# Antibody Fv design against a metallopeptidase

The target is a metallopeptidase from Candidatus Methanomethylicaceae, possibly a single domain of it.

Target sequence (residues cited without a prefix): MDEMVREVIKKAGMSYIDPDRVLCFRSRGSRSKRVIARCYSLPKIWQMGLNTSAHYIIEVIAERFDRLPHEEKVKVVIHELLHIPKAFGGGLRPHRGYVTNRAVNEIFSRLKSQ

Starting Fv (heavy chain H: and light chain L:, each numbered sequentially): VH: EVQLVESGGGLVQPKGSLKLSCAASGFLFLIATMNWVRQAPGKGLEWVARIRPKLSDYVTYYADSVKDRFTISRDDSQSMLYLQMNNLKTEDTAMYYCVRGSEYYWGQGTSVTVSS VL: DIQMTQSPASLSASVGETVTITCRASGNIYGFLAWFQQKQGKSPQLLVYNANKRADGVPSRFSGSGSGTQYSLKINSLQPEDFGSYYCQHTSDHPYTFGGGTKLEIK

Predicted structure:
């Protein structure tokens, strides 16, 4: 998972994302029937309080993520990374206008043509 | 303020062992990716090893020149980074730097000399 | 492994001149490149990360550029404090290889 995230960042042209500050977490025992992954940020107030910089966590729900074909896993990763704004400052982009199936599929097509 | 203080360097014979330490302070070590970088006398920089934080399963990476001889590790409760160096060779002689990966903060280094 | 070929190995220039140091990667590094300055007897310090982003406190006369396999560090209007050694490093894939370095001497 860590390696997949790094490859997507590189090939999708998301150079504003620092891969060292994207943490990859696999959780188990989720009761959600629809959620496969989530993107979390360390908000600015936490960064100040802990004297640290912006970090992001990509959580995958292991039971659901591991069943996916490789191409679908890559699309899930693209989806979560699209939540990370170019400022890389601890904010999250909303789904509307930024994190859409169309945007995911366009990026995925670019990755495949490489 | 961020501080990285390396220690444990010294003179050691070939095939010997040495363990380097790096004490970290002034930042949240638990979520940081950490590196060792070395510089032989009068030479350029060489990346040695890297360890990811706990949330990334402590994944480690090594330069081919040190693989299977060196072990990078960390103690998050004490904010310590380590480099266990086994089967040392004369070409391992260098200044060893502790480096925080995401902001490229460097310690002052600790000197290792491998000589008979 | 991706190798970094840094050139020139040494460079002499006068105060006020503009110089360019280059790094060529043996494969695409996707802009994951940093530049460091090392003054004699000191630890390296970050100048540029992500190919073109200047680190905090670094004077605006330093600028990075490039993409793919070709990257450059430009120093405009050289100052006496700019002499020392310069290194590039990619962080695209492991191992995180450094260039061989450039020693900058001020005439």

All structures and binding changes here are computed predictions, not measurements.

## 1. H:G26A, H:R52S, L:S92H

If H:G26A, H:R52S and L:S92H are made, the Fv is predicted to bind far worse. In CDR-H2, H:Arg52 forms a salt bridge with Asp2 and hydrogen-bonds to the backbone of Pro19, Asp20 and Val22. Serine reaches none of them. The other two positions keep their backbone hydrogen bonds, making the lost arginine the likeliest cause. The starting design remains the parent sequence.

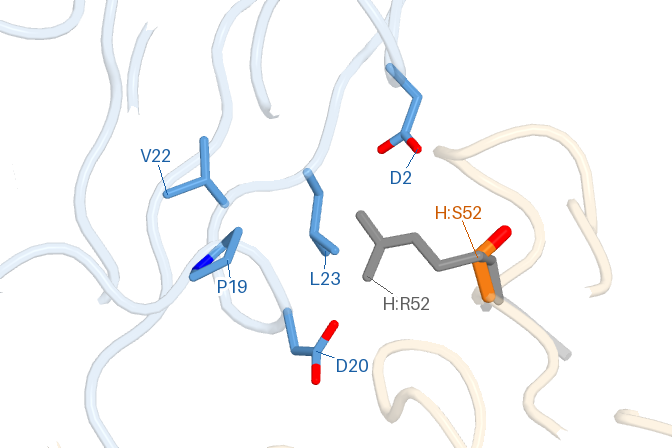
H:R52S near Asp2, Pro19, Asp20 and Val22, with the old side chain gray, the new one orange and target residues blue. Throughout, dashed lines are the polar contacts of just the one model drawn; the discussion ignores those that don't recur across predictions.

## 2. H:F27A, H:L55P

The H:F27A and H:L55P pair badly hurts predicted binding. H:Leu55 covers a hydrophobic patch formed by Leu23, Phe25 and Ile57, whereas proline only grazes Cys24. Uncovering that patch probably outweighs the new contact between H:Ala27 and Leu50. Neither is kept.

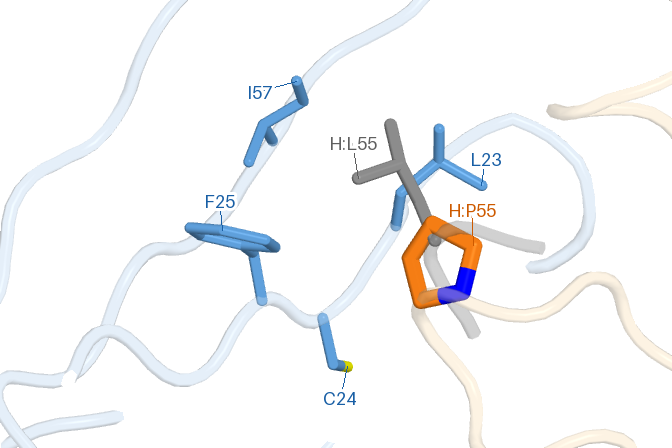
H:L55P beside Leu23, Phe25 and Ile57.

## 3. H:S102K, L:Y30W

Swap in H:S102K and L:Y30W and the Fv ends up a much weaker binder in the model. The CDR-H3 lysine leaves Arg21 for Asp18 and Asp20 but forms no salt bridge. In CDR-L1, tyrosine rests against both Lys10 and Lys11, while tryptophan holds only Lys10. Either could be responsible, and both are dropped.

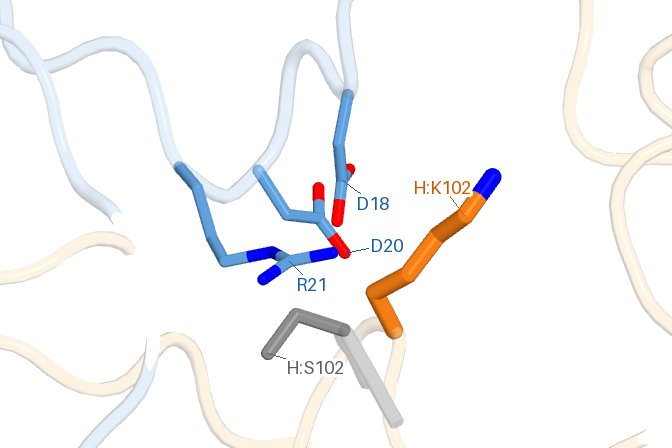
H:S102K near Asp18, Asp20 and Arg21.

## 4. H:L28N, L:Y96R

Predicted binding strength for the H:L28N, L:Y96R variant is far lower than for the parent sequence. Asparagine gives up leucine's contact with Leu50. In CDR-L3, arginine trades a hydrogen bond to Arg6 for a salt bridge with Asp20, perhaps crowding positive charge where H:Arg50 and Arg6 already meet. The parent sequence stands.

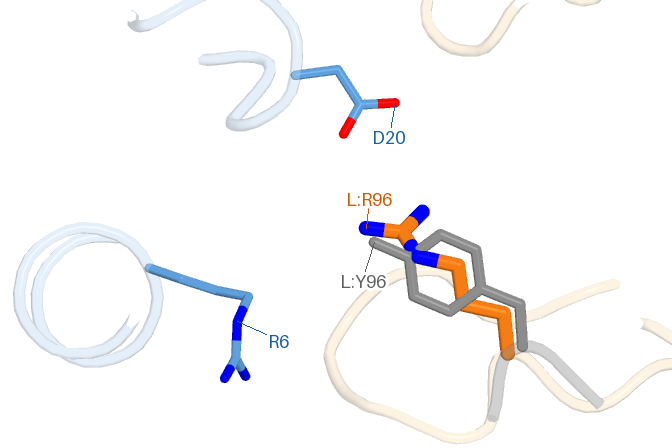
L:Y96R with Arg6 and Asp20.

## 5. H:I31L, H:S56T, L:F32M

The H:I31L, H:S56T, L:F32M variant probably binds better, according to the model. Where serine only brushes the target, H:Thr56 touches Asp2 and hydrogen-bonds to the Cys24 backbone, a plausible source of the gain. The others shed contacts: H:Leu31 keeps His55 but loses Leu23, and L:Met32 keeps Lys10 but loses Ile9, Ser15 and Pro19. All three enter the parent sequence.

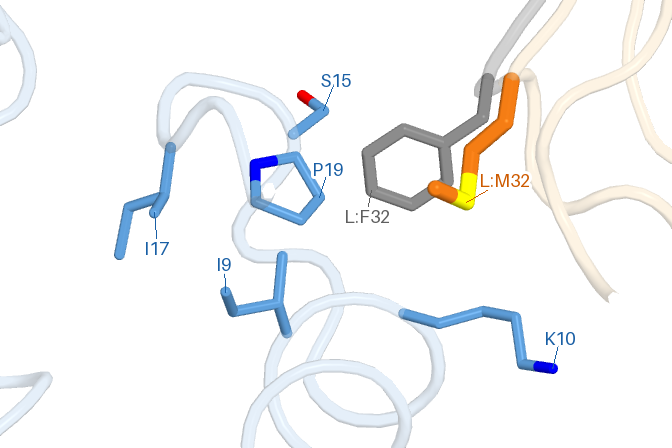
L:F32M among Ile9, Lys10, Ser15 and Pro19.

## 6. H:L28Q, L:Y96F

What is modeled here is H:L28Q with L:Y96F, and it appears to enhance binding. Glutamine in CDR-H1 still lies against Leu50, and its amide adds a hydrogen bond to that residue's backbone. This may offset the hydrogen bonds lost from L:Tyr96 to Arg6, H:Gly26 to Asn51 and H:Glu103 to Ser53. Both substitutions carry forward.

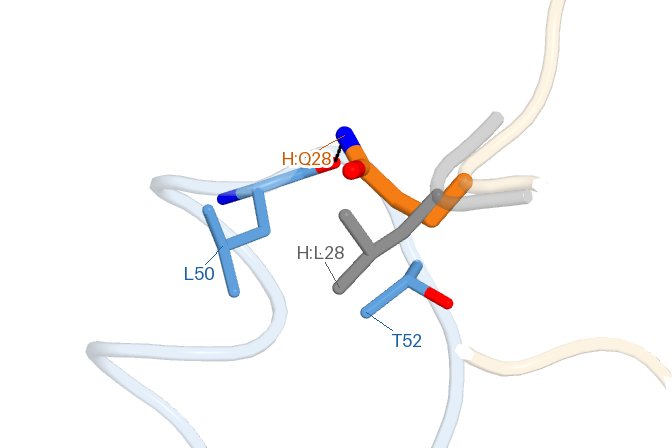
H:L28Q beside Leu50 and Thr52.

## 7. H:L31Y, H:P53S

If H:L31Y and H:P53S are made, the Fv is expected to bind far worse. The bulkier tyrosine shifts from His55 to Leu23, while serine largely gives up proline's contact with Leu23. H:Arg52 also loses its bond to the Asp20 backbone, suggesting a disturbed CDR-H2. Neither is retained.

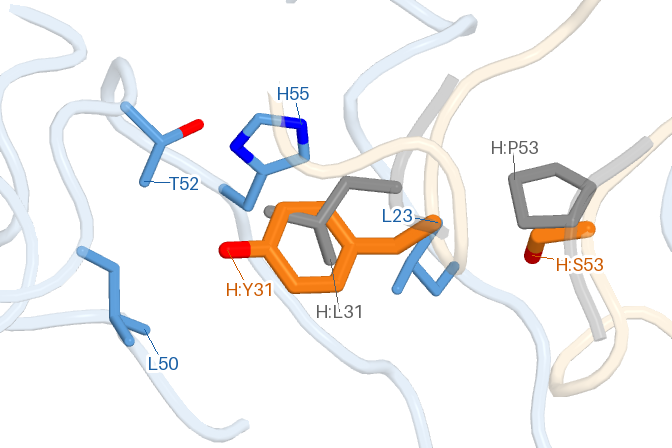
H:L31Y and H:P53S near Leu23 and His55.

## 8. H:P53T, H:T56S, L:M32L

Combining H:P53T, H:T56S and L:M32L hurts predicted binding. H:Thr53 still meets Leu23, and L:Leu32 still meets Lys10. H:Ser56 keeps the Cys24 hydrogen bond but, a methyl group smaller, no longer fits snugly against Asp2 and Cys24. These modest differences do not clearly explain the decline. The parent sequence is unchanged.

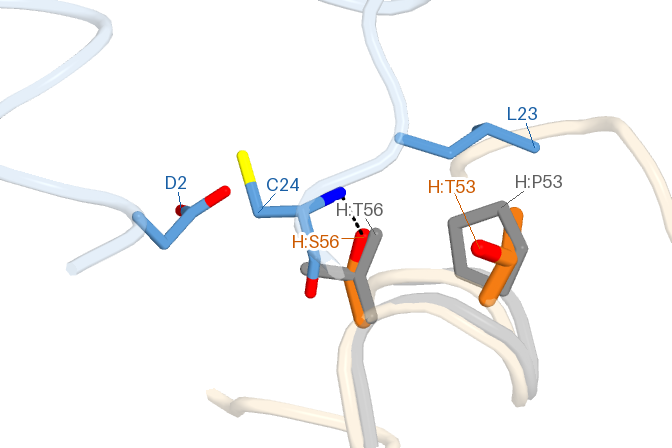
H:T56S and H:P53T with Asp2, Leu23 and Cys24.

## 9. H:T33H, L:Y30R, L:N50H

Swap in H:T33H, L:Y30R and L:N50H and the predicted binder is far weaker, with no reliable placement on the target. Histidine may be too large for threonine's spot against Asp20, and arginine brings positive charge toward Lys10 and Lys11. L:Asn50 only skims Ser15 in the parent sequence. All three are discarded.

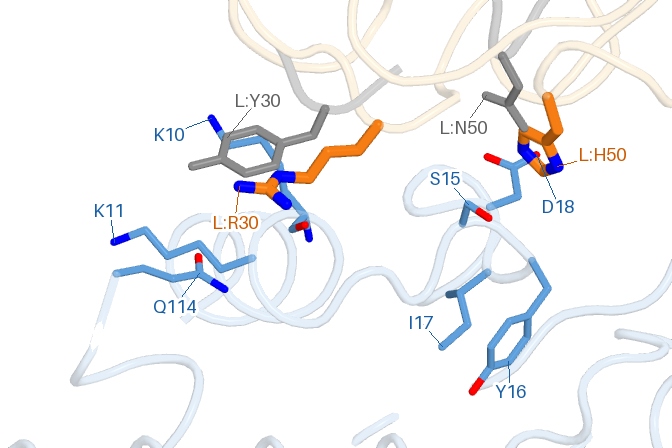
L:Y30R and L:N50H near Lys10, Lys11 and Ser15.

## 10. H:Q28N, H:L55I, H:T56S

Computed binding strength for the H:Q28N, H:L55I, H:T56S variant seems level with the parent sequence. Isoleucine covers the same hydrophobic patch as leucine, and serine preserves the Cys24 hydrogen bond. The shorter asparagine loses Leu50, so that contact appears dispensable in this combination. The variant is not adopted.

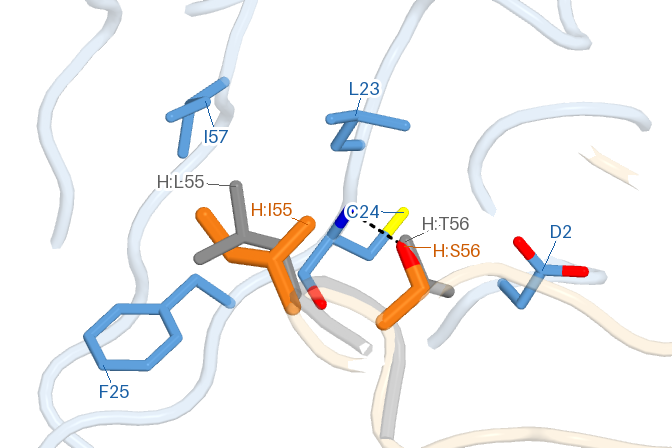
H:L55I and H:T56S with Leu23, Cys24, Phe25 and Ile57.

## 11. H:T33F, H:R52D

The H:T33F, H:R52D variant probably binds far worse, as the model cannot settle on a complex. Aspartate puts negative charge where arginine pairs with Asp2 and Asp20, and phenylalanine adds a large ring beside Asp20. Repulsion and crowding are both plausible. Neither substitution is kept.

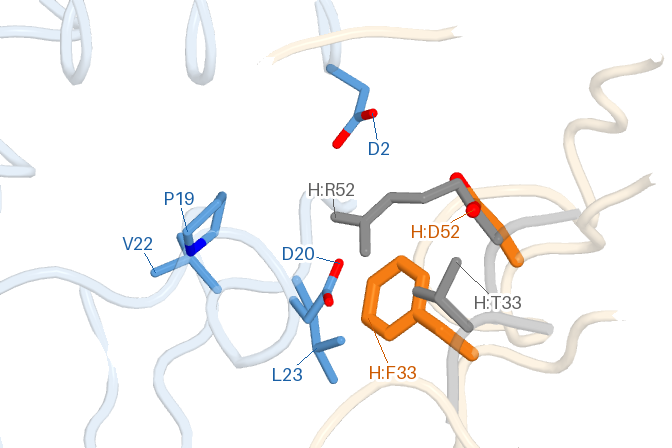
H:R52D and H:T33F near Asp2, Asp20 and Val22.

## 12. H:L55H, L:Y30G

Here the model takes H:L55H with L:Y30G, which appears to impair binding. The more polar histidine keeps Leu23 but loses Phe25 and Ile57. Glycine removes the ring that lies along Lys10 and Lys11. New light-chain contacts with Arg6, Ile9 and the Lys10 backbone apparently do not compensate, and the parent sequence stays.

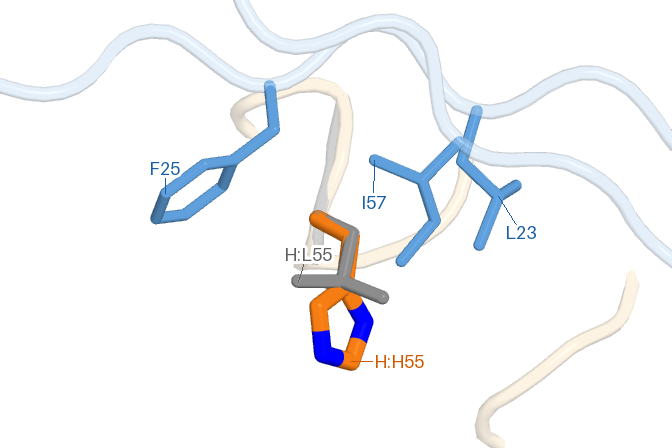
H:L55H at Leu23, Phe25 and Ile57.

## 13. H:Q28N, H:T33V

If H:Q28N and H:T33V are made, the Fv is predicted to bind worse. Asparagine again loses the Leu50 hydrogen bond. Valine still touches Asp20 but lacks threonine's hydroxyl, and H:Arg52 loses its backbone bonds to Pro19 and Asp20. Since variant 10 tolerates H:Q28N, valine is the likelier cause, though it is not isolated. Both are dropped.

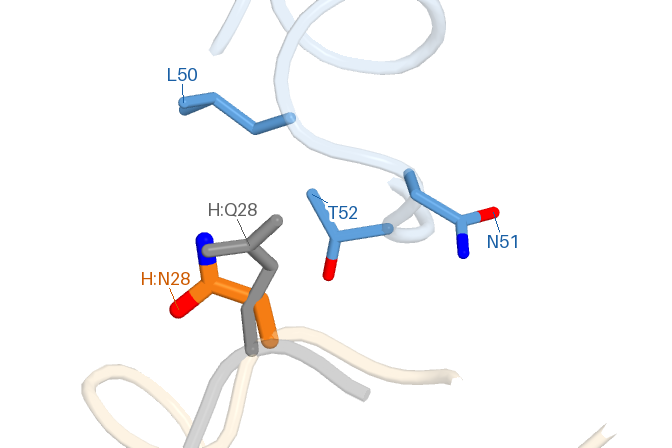
H:Q28N near Leu50, Asn51 and Thr52.

## 14. H:R50P, H:S102A, L:Y30R

The H:R50P, H:S102A and L:Y30R combination severely hurts predicted binding, leaving no dependable docking. Proline removes a salt bridge to Asp20 and may distort its strand. Alanine cannot make serine's current hydrogen bond to Asp18, and arginine again replaces the tyrosine facing two lysines. None carries forward.

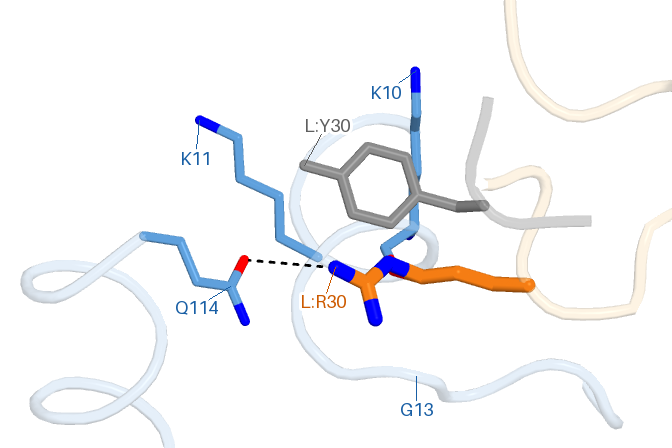
L:Y30R near Lys10 and Lys11.

## 15. H:R50G, H:G101D, L:Y30E

Swap in H:R50G, H:G101D and L:Y30E and the Fv is modeled as much weaker, its position uncertain. Asp20 loses its arginine partner and gains an acidic neighbor in CDR-H3, a likely electrostatic penalty. Glutamate could in principle suit Lys10 and Lys11, but any benefit is hidden here. The parent sequence holds.

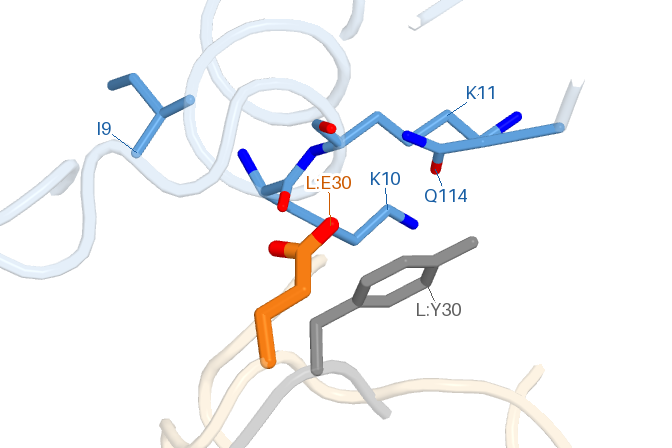
L:Y30E near Lys10 and Lys11, with the variant overlaid on the earlier design's pose.

## 16. H:P53D, H:L55I, L:R54L

Predicted binding strength for the H:P53D, H:L55I, L:R54L variant is higher than for the parent sequence. Aspartate retains the Leu23 contact, isoleucine retains the hydrophobic patch, and light-chain position 54 makes no lasting contact either way. L:Phe96 now leans on Arg6, while H:Arg52 loses its Pro19 bond. The contacts offer no clear reason for the gain. This becomes the parent sequence.

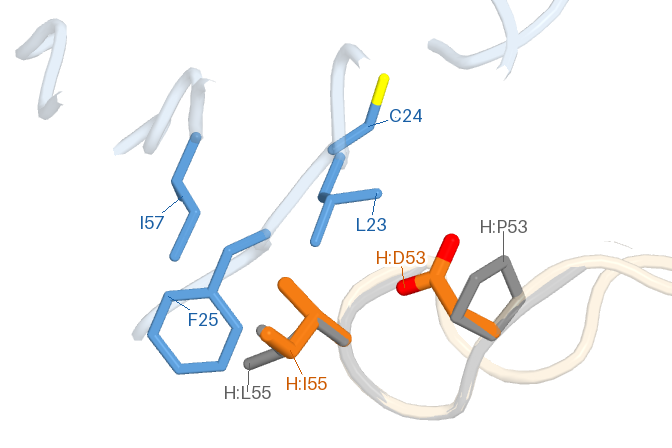
H:L55I and H:P53D with Leu23, Phe25 and Ile57.

## 17. H:T33H, H:G101N, L:S92D

The H:T33H, H:G101N, L:S92D variant probably binds far worse, with no trustworthy complex predicted. Both heavy-chain substitutions add bulk near Asp20, where room may be limited. L:Ser92 bonds to Lys10 through its backbone, so the effect of aspartate is harder to judge. All are set aside.

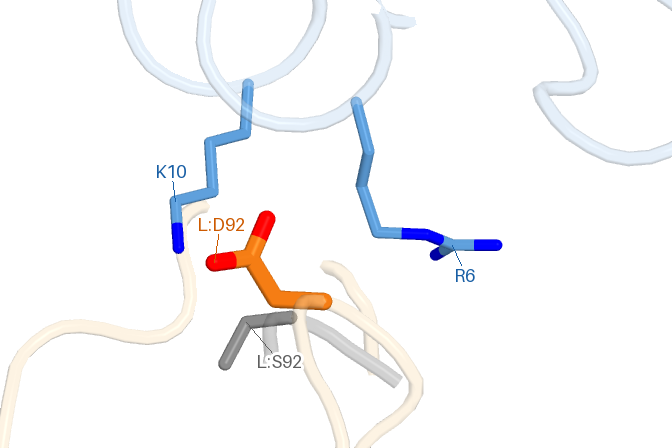
L:S92D near Arg6 and Lys10, with the variant overlaid on the earlier design's pose.

## 18. H:R52I, L:M32Q

What is modeled in this case is H:R52I with L:M32Q, and it appears to impair binding greatly, leaving the docking unresolved. Isoleucine can supply neither the Asp2 salt bridge nor the Val22 hydrogen bond. Glutamine makes the surface against Lys10 more polar. As in variants 1 and 11, the missing arginine is the main suspect. Neither is kept.

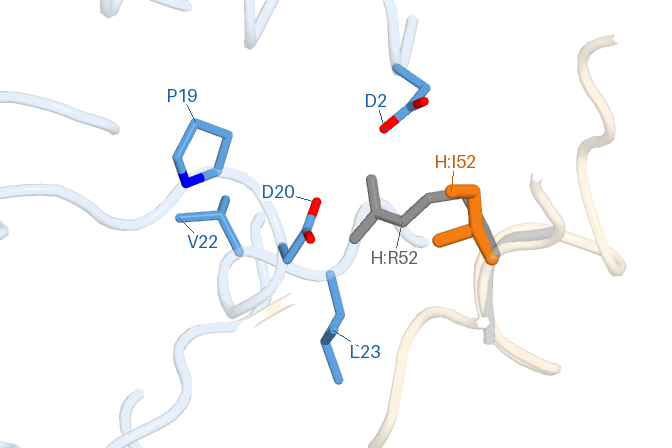
H:R52I near Asp2 and Val22, with the variant overlaid on the earlier design's pose.

## The resulting design

Variant 16 is the best overall, with a confidently modeled interface and far better predicted binding than the start. It carries H:L28Q, H:I31L, H:P53D, H:L55I, H:S56T, L:F32M, L:R54L and L:Y96F.

Final sequence: VH: EVQLVESGGGLVQPKGSLKLSCAASGFQFLLATMNWVRQAPGKGLEWVARIRDKITDYVTYYADSVKDRFTISRDDSQSMLYLQMNNLKTEDTAMYYCVRGSEYYWGQGTSVTVSS VL: DIQMTQSPASLSASVGETVTITCRASGNIYGMLAWFQQKQGKSPQLLVYNANKLADGVPSRFSGSGSGTQYSLKINSLQPEDFGSYYCQHTSDHPFTFGGGTKLEIK

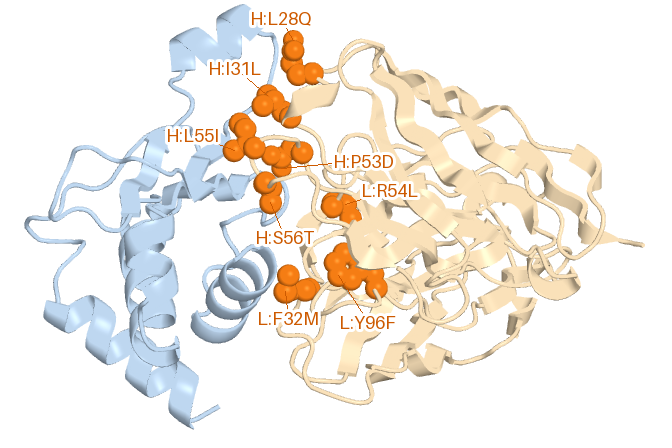
The final complex, with the target pale blue, the binder pale orange and side chains that differ from the start as orange spheres.

## What this target wants

Because substitutions always come in groups, each preference is an inference. The predictions favor H:Arg50 and H:Arg52 facing Asp20 and Asp2, and leucine or isoleucine at H:55 over Leu23, Phe25 and Ile57. They also favor hydrogen bonds to the target backbone, from threonine or serine at H:56 to Cys24 and, less critically, from H:Gln28 to Leu50. On the light chain, the favored arrangement has L:Tyr30 along Lys10 and Lys11, with L:Met32 and the L:Asp93 salt bridge also holding Lys10.

The predictions argue against replacing either arginine or L:Tyr30, putting proline or histidine at H:55, and adding bulk or negative charge near Asp20, where the small H:Thr33 and H:Gly101 appear best left in place.